The site on this Pseudomonas J517_1871 family lipoprotein posed a mixed chemical problem: aromatic and aliphatic side chains lay among charged ones, so a binder had to cover greasy surface without burying a charge unpaired. The binder was a nanobody, numbered here sequentially along its chain. All the structures and binding outcomes below came from computational prediction, not measurement.

Target: MRAIALFIAAATLAGCTMPFDDLRNNDFVSVQPQPAPSDIAGVWTGSAGPYLMTLIINSDGTGSHCYTWGESNVLERLKFDGNQVRIQDGSRLKVYRSGYQLIGQAPYTGSQPINFVQDSNLANASVYCAKNL

Starting nanobody: QVQLQESGGGLVQAGGSLRLSCAASGNNFNVASSGWYRQAPGKEREFVAAILFLGEIDYADSVKGRFTISRDNAKNTVYLQMNSLKPEDTAVYYCASSSGKYWGQGTQVTVSS

A model of the two together, with the target as the first chain:
């Protein structure tokens, strides 16, 4: 006797009428996180102009993005899509290793690279991000 | 509590220019990631332009080359410079910030032929 296993696939409803979920309406909710390589996954802190940024990139491609500028703080989700970190506001950041740094580059002409250092204890993160990540 | 307030709308002849401003107020908030959207009567709200906190800028095809988004983080304000205006640009213009969490009340732009 073969047991018939009934698999119920959860159907995702297309056509949600919710407001934009990012500033470009690039459907961040629909981005499929991809596994992050072991040299990309981790906790990373770096400066982007006036912003002190921390990325948490989980091995399953999910994660968090936090930044501080003065008294302004932002905590959002991120997803790794196999090549880029996709941030909940619609920002994109190509990532690769260079020595012990993670280099992030926004994919537009003239963008400046961001140098991230490993920060698994959040010692380099802002006070806000260290408390809320 | 965060509030976004648009200003600078009005009536202008085709070929004219307007500059919209969106000023944010509230503690622990910035306009580093902001966008402009518009809604004409009887139509769905549509994307116009966005500037993201890392500096990526994007425009709807219908406004490329005519509209320019910019920001002044110290003033917590985002701008939309609209040049070479067409009657098709007539709409209520909204700003949004923080992944679309906050929206302004809108400012009317009317372009006469």

Each design was made from the best so far, called the working design. Mutated residues belong to the nanobody, and the residues they touched belong to the target.

## Design 1: F29A, A32F

In CDR1, Phe29 had grazed the target's Ser72, and Ala32 had rested on Tyr51. Together, F29A and A32F strengthened predicted binding, and this became the working design. Phe32 reached Tyr51, Tyr67, Trp69, Ser72 and Val74, while the Ala29 backbone hydrogen-bonded to Ser72. A ring plausibly suited this aromatic patch, though the two mutations were not separated.

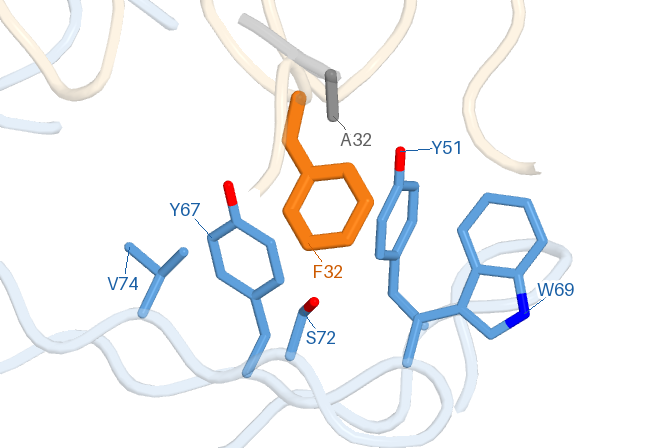
A32F beside target Tyr51, Tyr67 and Trp69, with the old side chain gray, the new one orange and target residues blue. Only one of the repeated predictions is pictured each time, with dashes for its possible hydrogen bonds; the text goes by what most predictions agree on, which may be fewer bonds.

## Design 2: F32V, L54D, E56D

Phe32 had covered the aromatic patch. In CDR2, Leu54 had touched the target's Ile114, and Glu56 had paired with Arg24 and Arg92. For this binder, F32V, L54D and E56D greatly hindered modelled binding. Val32 kept only the two tyrosines, Asp54 lost Ile114, and Asp56 lost Arg92. Shorter reach probably mattered, possibly at all three positions.

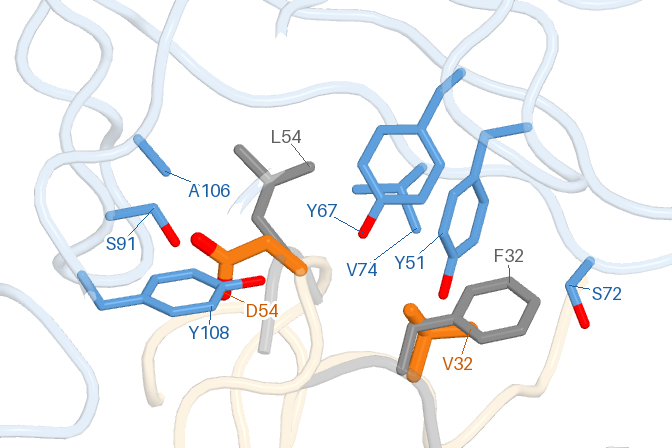
F32V and L54D with target Tyr51, Tyr67 and Tyr108.

## Design 3: F32W, S33A, E56Q

Beside Phe32 and its patch, Ser33 had hydrogen-bonded to the target's Asp89, while Glu56 had held both arginines. The F32W, S33A, E56Q variant was expected to bind far more weakly than the working design. No reliable complex emerged. The missing hydroxyl, lost charge or larger ring could each have contributed.

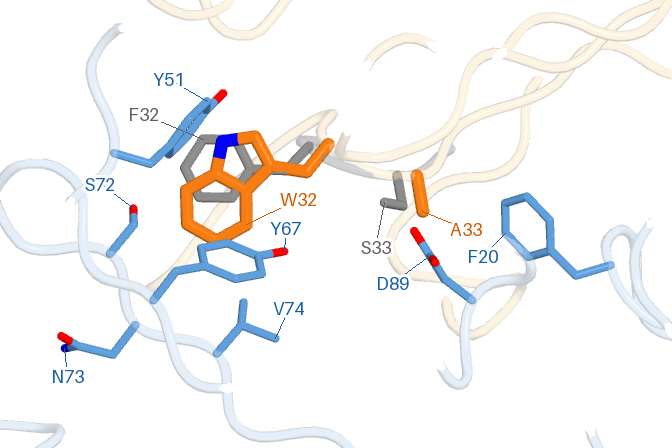
F32W and S33A with target Tyr51, Tyr67 and Asp89.

## Design 4: F53V, S98I, K101G

Phe53 in CDR2 had lain against the target's Tyr51, Met53, His65, Tyr67, Ile87, Asp89 and Ser91. Ser98 and Lys101 in CDR3 had lacked lasting contacts. F53V, S98I and K101G strengthened computed binding and entered the working design.

The nanobody shifted. Ile98 met Phe20, Leu23 and Asp89, while Gly101 only brushed the target. Val53 kept Tyr51, Met53 and Tyr67 and made a backbone hydrogen bond to Asp89, and the binder's Leu54 moved onto Met53 and Ser91. New hydrophobic packing may have outweighed the lost ring, but no single mutation could be credited.

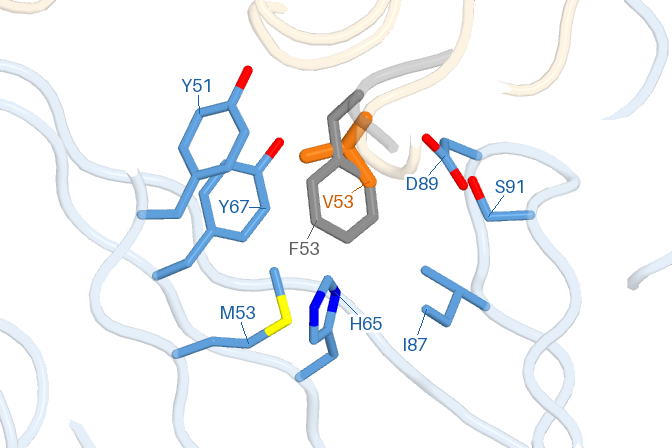
F53V among target Tyr51, Met53, His65 and Tyr67.

## Design 5: S33Y, L54W, G101R

Ser33 had bonded to the target's Asp89, Leu54 had nestled against Met53, Ser91 and Leu93, and Gly101 had skimmed Met18 and Phe20. S33Y, L54W and G101R severely hindered predicted binding. The complex could not be modelled with confidence. All three added bulk, so crowding seemed likely.

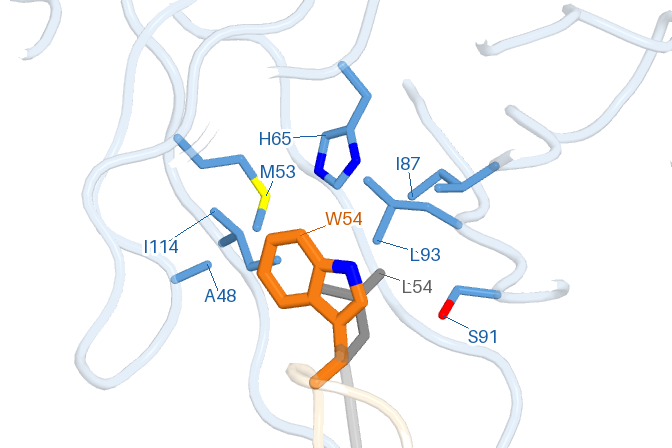
L54W, laid onto the earlier pose, near target Met53, Ser91 and Leu93.

## Design 6: A29Y, F32N, E56D

Ala29 had bonded to the target's Ser72, Phe32 had filled the aromatic patch, and Glu56 had paired with Arg92. The A29Y, F32N, E56D variant was predicted to bind much more weakly. Tyr29 lost the backbone bond and Asp56 the salt bridge. Asn32 hydrogen-bonded to Tyr51 but gave up Trp69, Ser72 and Val74, apparently too little compensation for the combined losses.

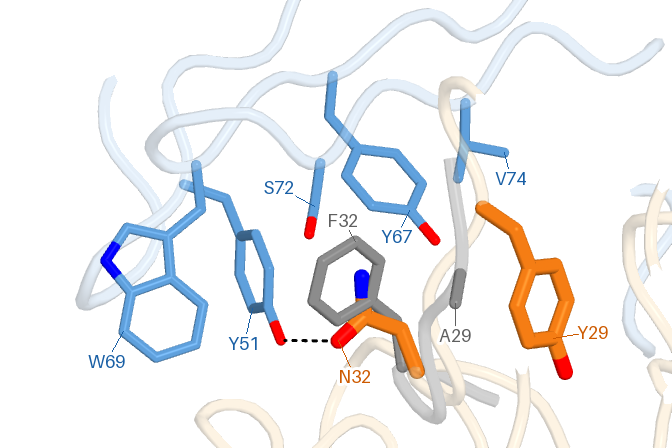
F32N and A29Y with target Tyr51, Trp69 and Ser72.

## Design 7: N28T, A50S, L54A

Asn28 in CDR1 had bonded to the backbone of the target's Asn73, Ala50 in CDR2 had had no consistent partner, and Leu54 had touched Met53, Ser91 and Leu93. N28T, A50S and L54A sharply weakened modelled binding. Thr28 lost the bond, and Ser50 gained nothing. Ala54 kept its backbone bond to Tyr108 but no packing, suggesting that the leucine side chain had mattered.

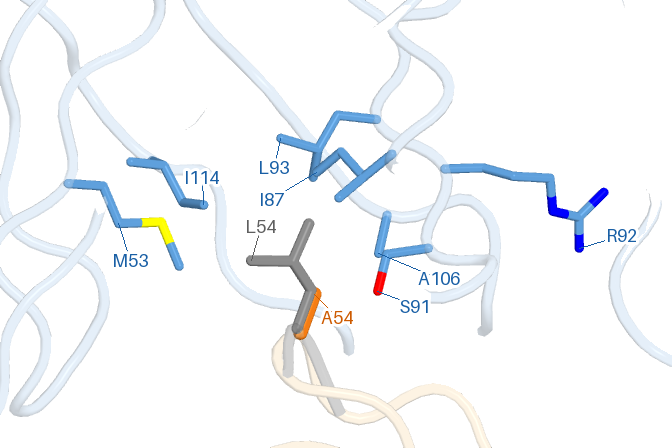
L54A near target Met53, Ser91 and Leu93.

## Design 8: G55M, S99V, Y102F

Gly55 in CDR2 had grazed the target's Tyr108. In CDR3, Ser99 had rested on Val74 and Tyr102 had brushed Phe20. G55M, S99V and Y102F hindered computed binding. Met55 added no real contact, and both Phe102 and the binder's Ala96 came away from Phe20. Val99 lay against Glu76 and Asp89, probably poor company for a nonpolar group.

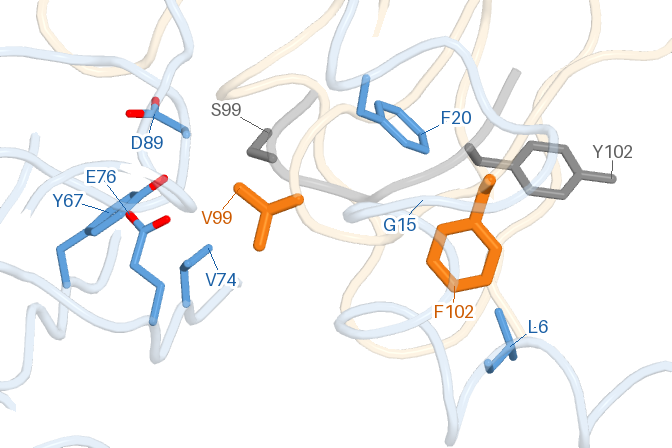
S99V and Y102F with target Phe20, Glu76 and Asp89.

## Design 9: F32D, L52G, I98A

Phe32 had occupied the aromatic patch, Leu52 in CDR2 had lain on the target's Asp89 and Gly90, and Ile98 had covered Phe20 and Leu23. The F32D, L52G, I98A variant was expected to bind far more weakly. No dependable pose was found, presumably because hydrophobic bulk disappeared from all three loops at once.

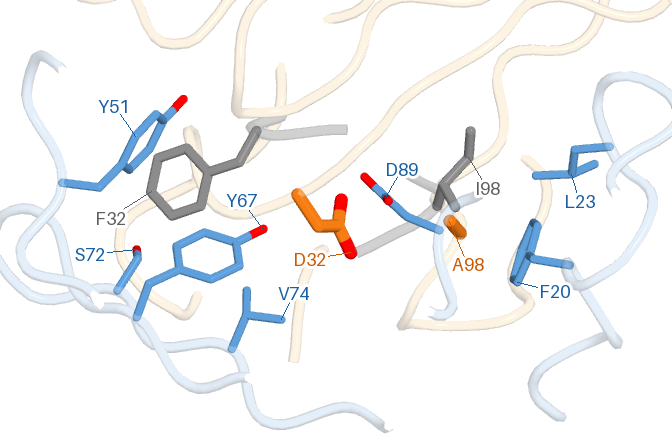
F32D and I98A, laid onto the earlier pose, with target Tyr51, Tyr67, Phe20 and Leu23.

## Design 10: S33E, E56Y, D58Y

Ser33 had bonded to the target's Asp89, while Glu56 and Asp58 had paired with Arg92 and Arg24, respectively. S33E, E56Y and D58Y greatly weakened predicted binding. The model gave no trustworthy arrangement. Losing both salt bridges while placing an acid beside Asp89 was a plausible cause.

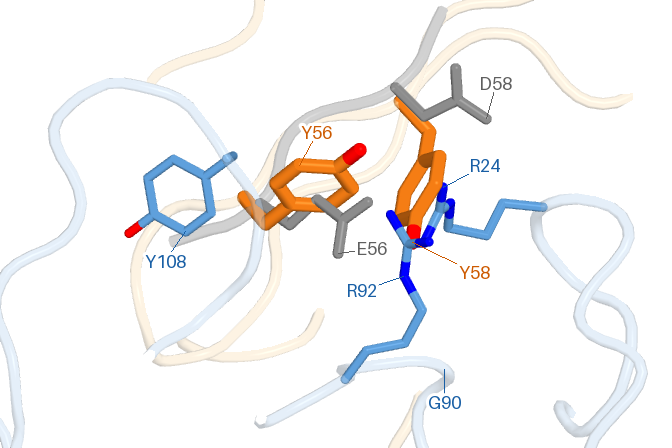
E56Y and D58Y, laid onto the earlier pose, near target Arg24 and Arg92.

## Design 11: N30Y, I98V

Asn30 in CDR1 had lightly touched the target's Ser72, Asn73 and Val74, and Ile98 had met Phe20, Leu23 and Asp89. N30Y with I98V hindered modelled binding. Tyr30 gained packing and a bond to the Asn73 backbone, but the binder's Asn28 and Ala29 lost their hydrogen bonds. Val98 fell short of Leu23. The losses seemingly exceeded the gains.

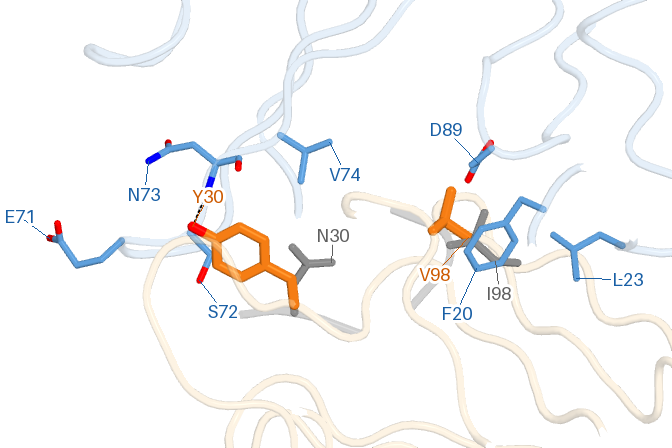
I98V and N30Y with target Phe20, Leu23, Ser72 and Asn73.

## Design 12: V53W, S99A

Val53 had sat against the target's Tyr51, Met53 and Tyr67, and Ser99 against Val74. The V53W, S99A variant was predicted to bind much more weakly. Trp53 added His65 and hydrogen bonds to Tyr51 and Ser91, but lost the Asp89 backbone bond. The binder's Leu54 left Met53 and Ser91, and Ala99 made only glancing contact. The indole may have displaced its neighbours, though the contacts hardly explained so large a drop.

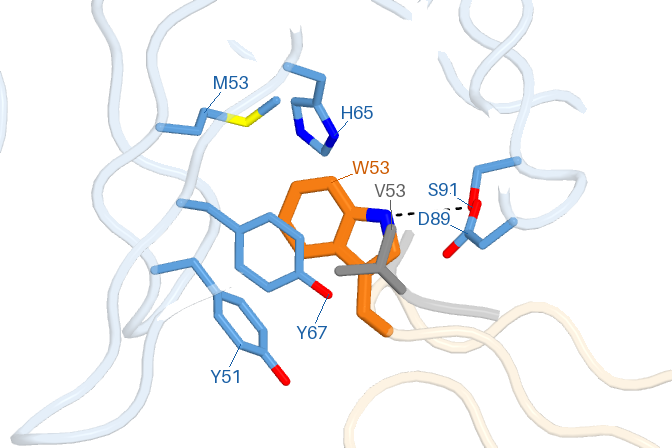
V53W among target Tyr51, Met53, His65 and Ser91.

## Design 13: I98R, G101E

Ile98 had lain on the target's Phe20, Leu23 and Asp89, with Gly101 skimming Met18 and Phe20. I98R and G101E left computed binding about unchanged, and the working design stayed. In a shifted pose, Arg98 only grazed Asn73 and Glu101 found no stable partner. The binder's Ala50 and Leu52 took over Leu23, perhaps compensating.

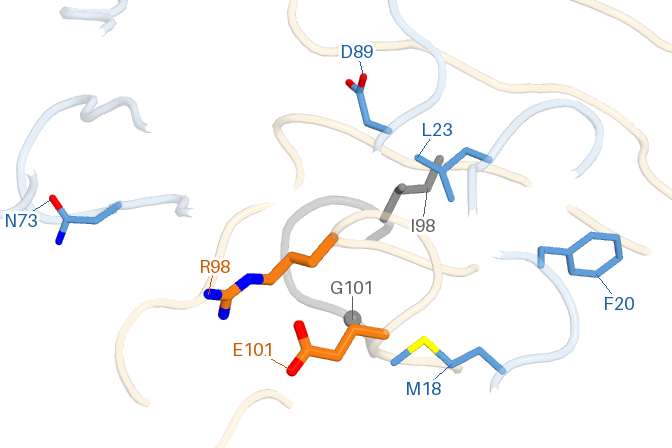
I98R and G101E with target Phe20, Leu23 and Asn73.

## Design 14: F32A, I98R

Phe32 had spanned the aromatic patch, and Ile98 had covered the target's Phe20 and Leu23. F32A with I98R hindered predicted binding. Arg98 paired with Glu76 and bonded to Gln88, but Ala32 reached only Tyr51 and Tyr67. Since arginine had been tolerated in design 13, albeit with G101E, the missing ring was the likelier cause.

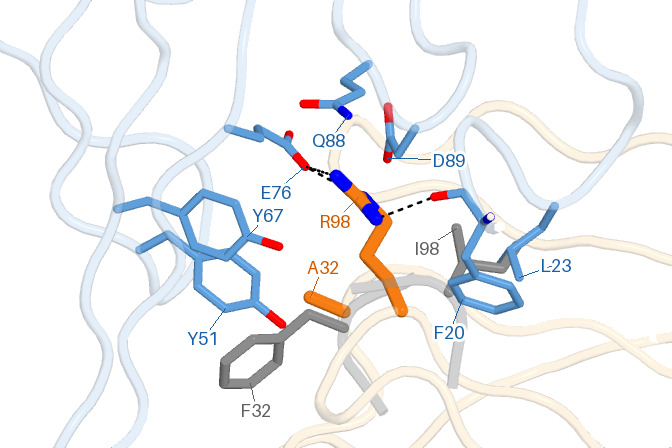
I98R and F32A with target Glu76, Gln88, Tyr51 and Tyr67.

## Design 15: L52Y, G55P

Leu52 had rested on the target's Asp89 and Gly90, and Gly55 had brushed Tyr108. The L52Y, G55P variant was expected to bind more weakly than the working design. Tyr52 added Ser91 and Pro55 pressed on Tyr108, but the binder's Val53 and Leu54 lost their backbone bonds to Asp89 and Tyr108. Proline's rigidity or tyrosine's bulk may have distorted the loop.

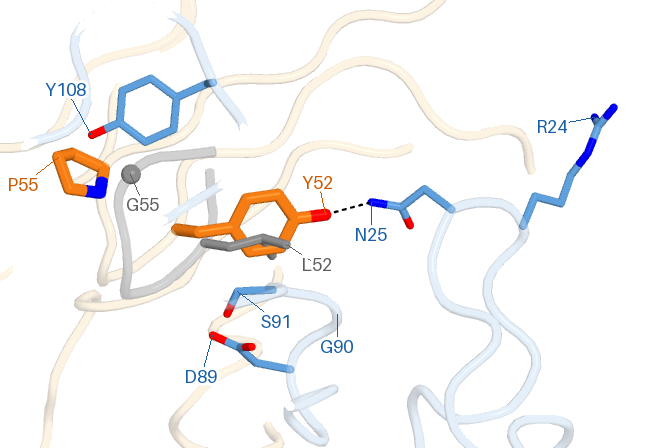
L52Y and G55P with target Asp89, Ser91 and Tyr108.

## Design 16: L54D, G55R, S99V

Leu54 had touched the target's Met53, Ser91 and Leu93, Gly55 had grazed Tyr108, and Ser99 had met Val74. L54D, G55R and S99V drastically weakened modelled binding. No convincing complex formed. Asp54 probably put charge against nonpolar surface, and Arg55 may have been repelled by the target's Arg92.

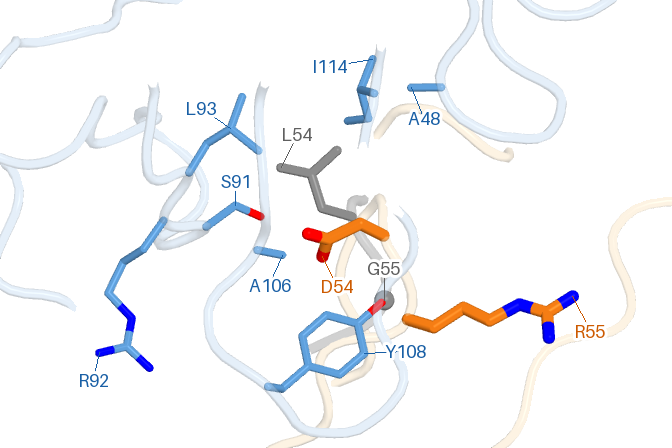
L54D and G55R, laid onto the earlier pose, near target Arg92, Leu93 and Tyr108.

## What the target wanted

Design 4 was the best overall, carrying F29A, A32F, F53V, S98I and K101G. Its interface was modelled confidently, and its predicted binding was far stronger than the starting nanobody's.

Final sequence: QVQLQESGGGLVQAGGSLRLSCAASGNNANVFSSGWYRQAPGKEREFVAAILVLGEIDYADSVKGRFTISRDNAKNTVYLQMNSLKPEDTAVYYCASISGGYWGQGTQVTVSS

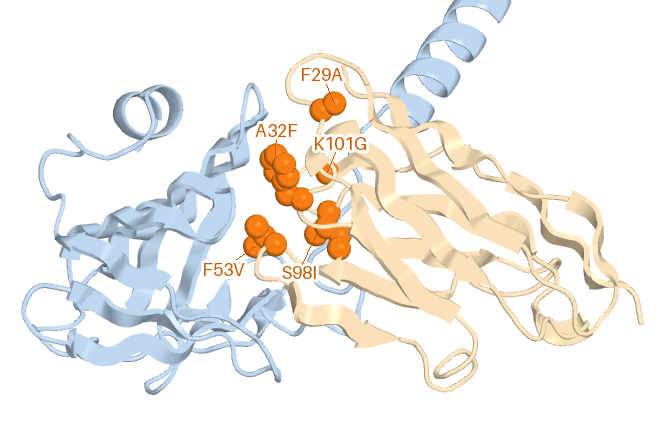
The final complex, with the target pale blue, the binder pale orange and the changed side chains as orange spheres.

Although mutations always came in groups, the predictions favored phenylalanine at binder position 32, facing the target's Tyr51, Tyr67 and Trp69. In CDR2 they favored medium aliphatic side chains, Leu52, Val53 and Leu54, with backbone bonds to the target's Asp89 and Tyr108 intact. Ile98 suited the target's Phe20 and Leu23, though arginine was tolerated in another pose.

Around this core, the predictions favored a small hydroxyl at binder position 33 for the target's Asp89, glutamate at 56 for Arg92, and aspartate at 58 for Arg24. They disfavored designs that shrank or charged positions 32 and 54, put tryptophan at 32, 53 or 54, replaced Gly55 or Ser99, or gained side-chain contacts at the cost of existing hydrogen bonds.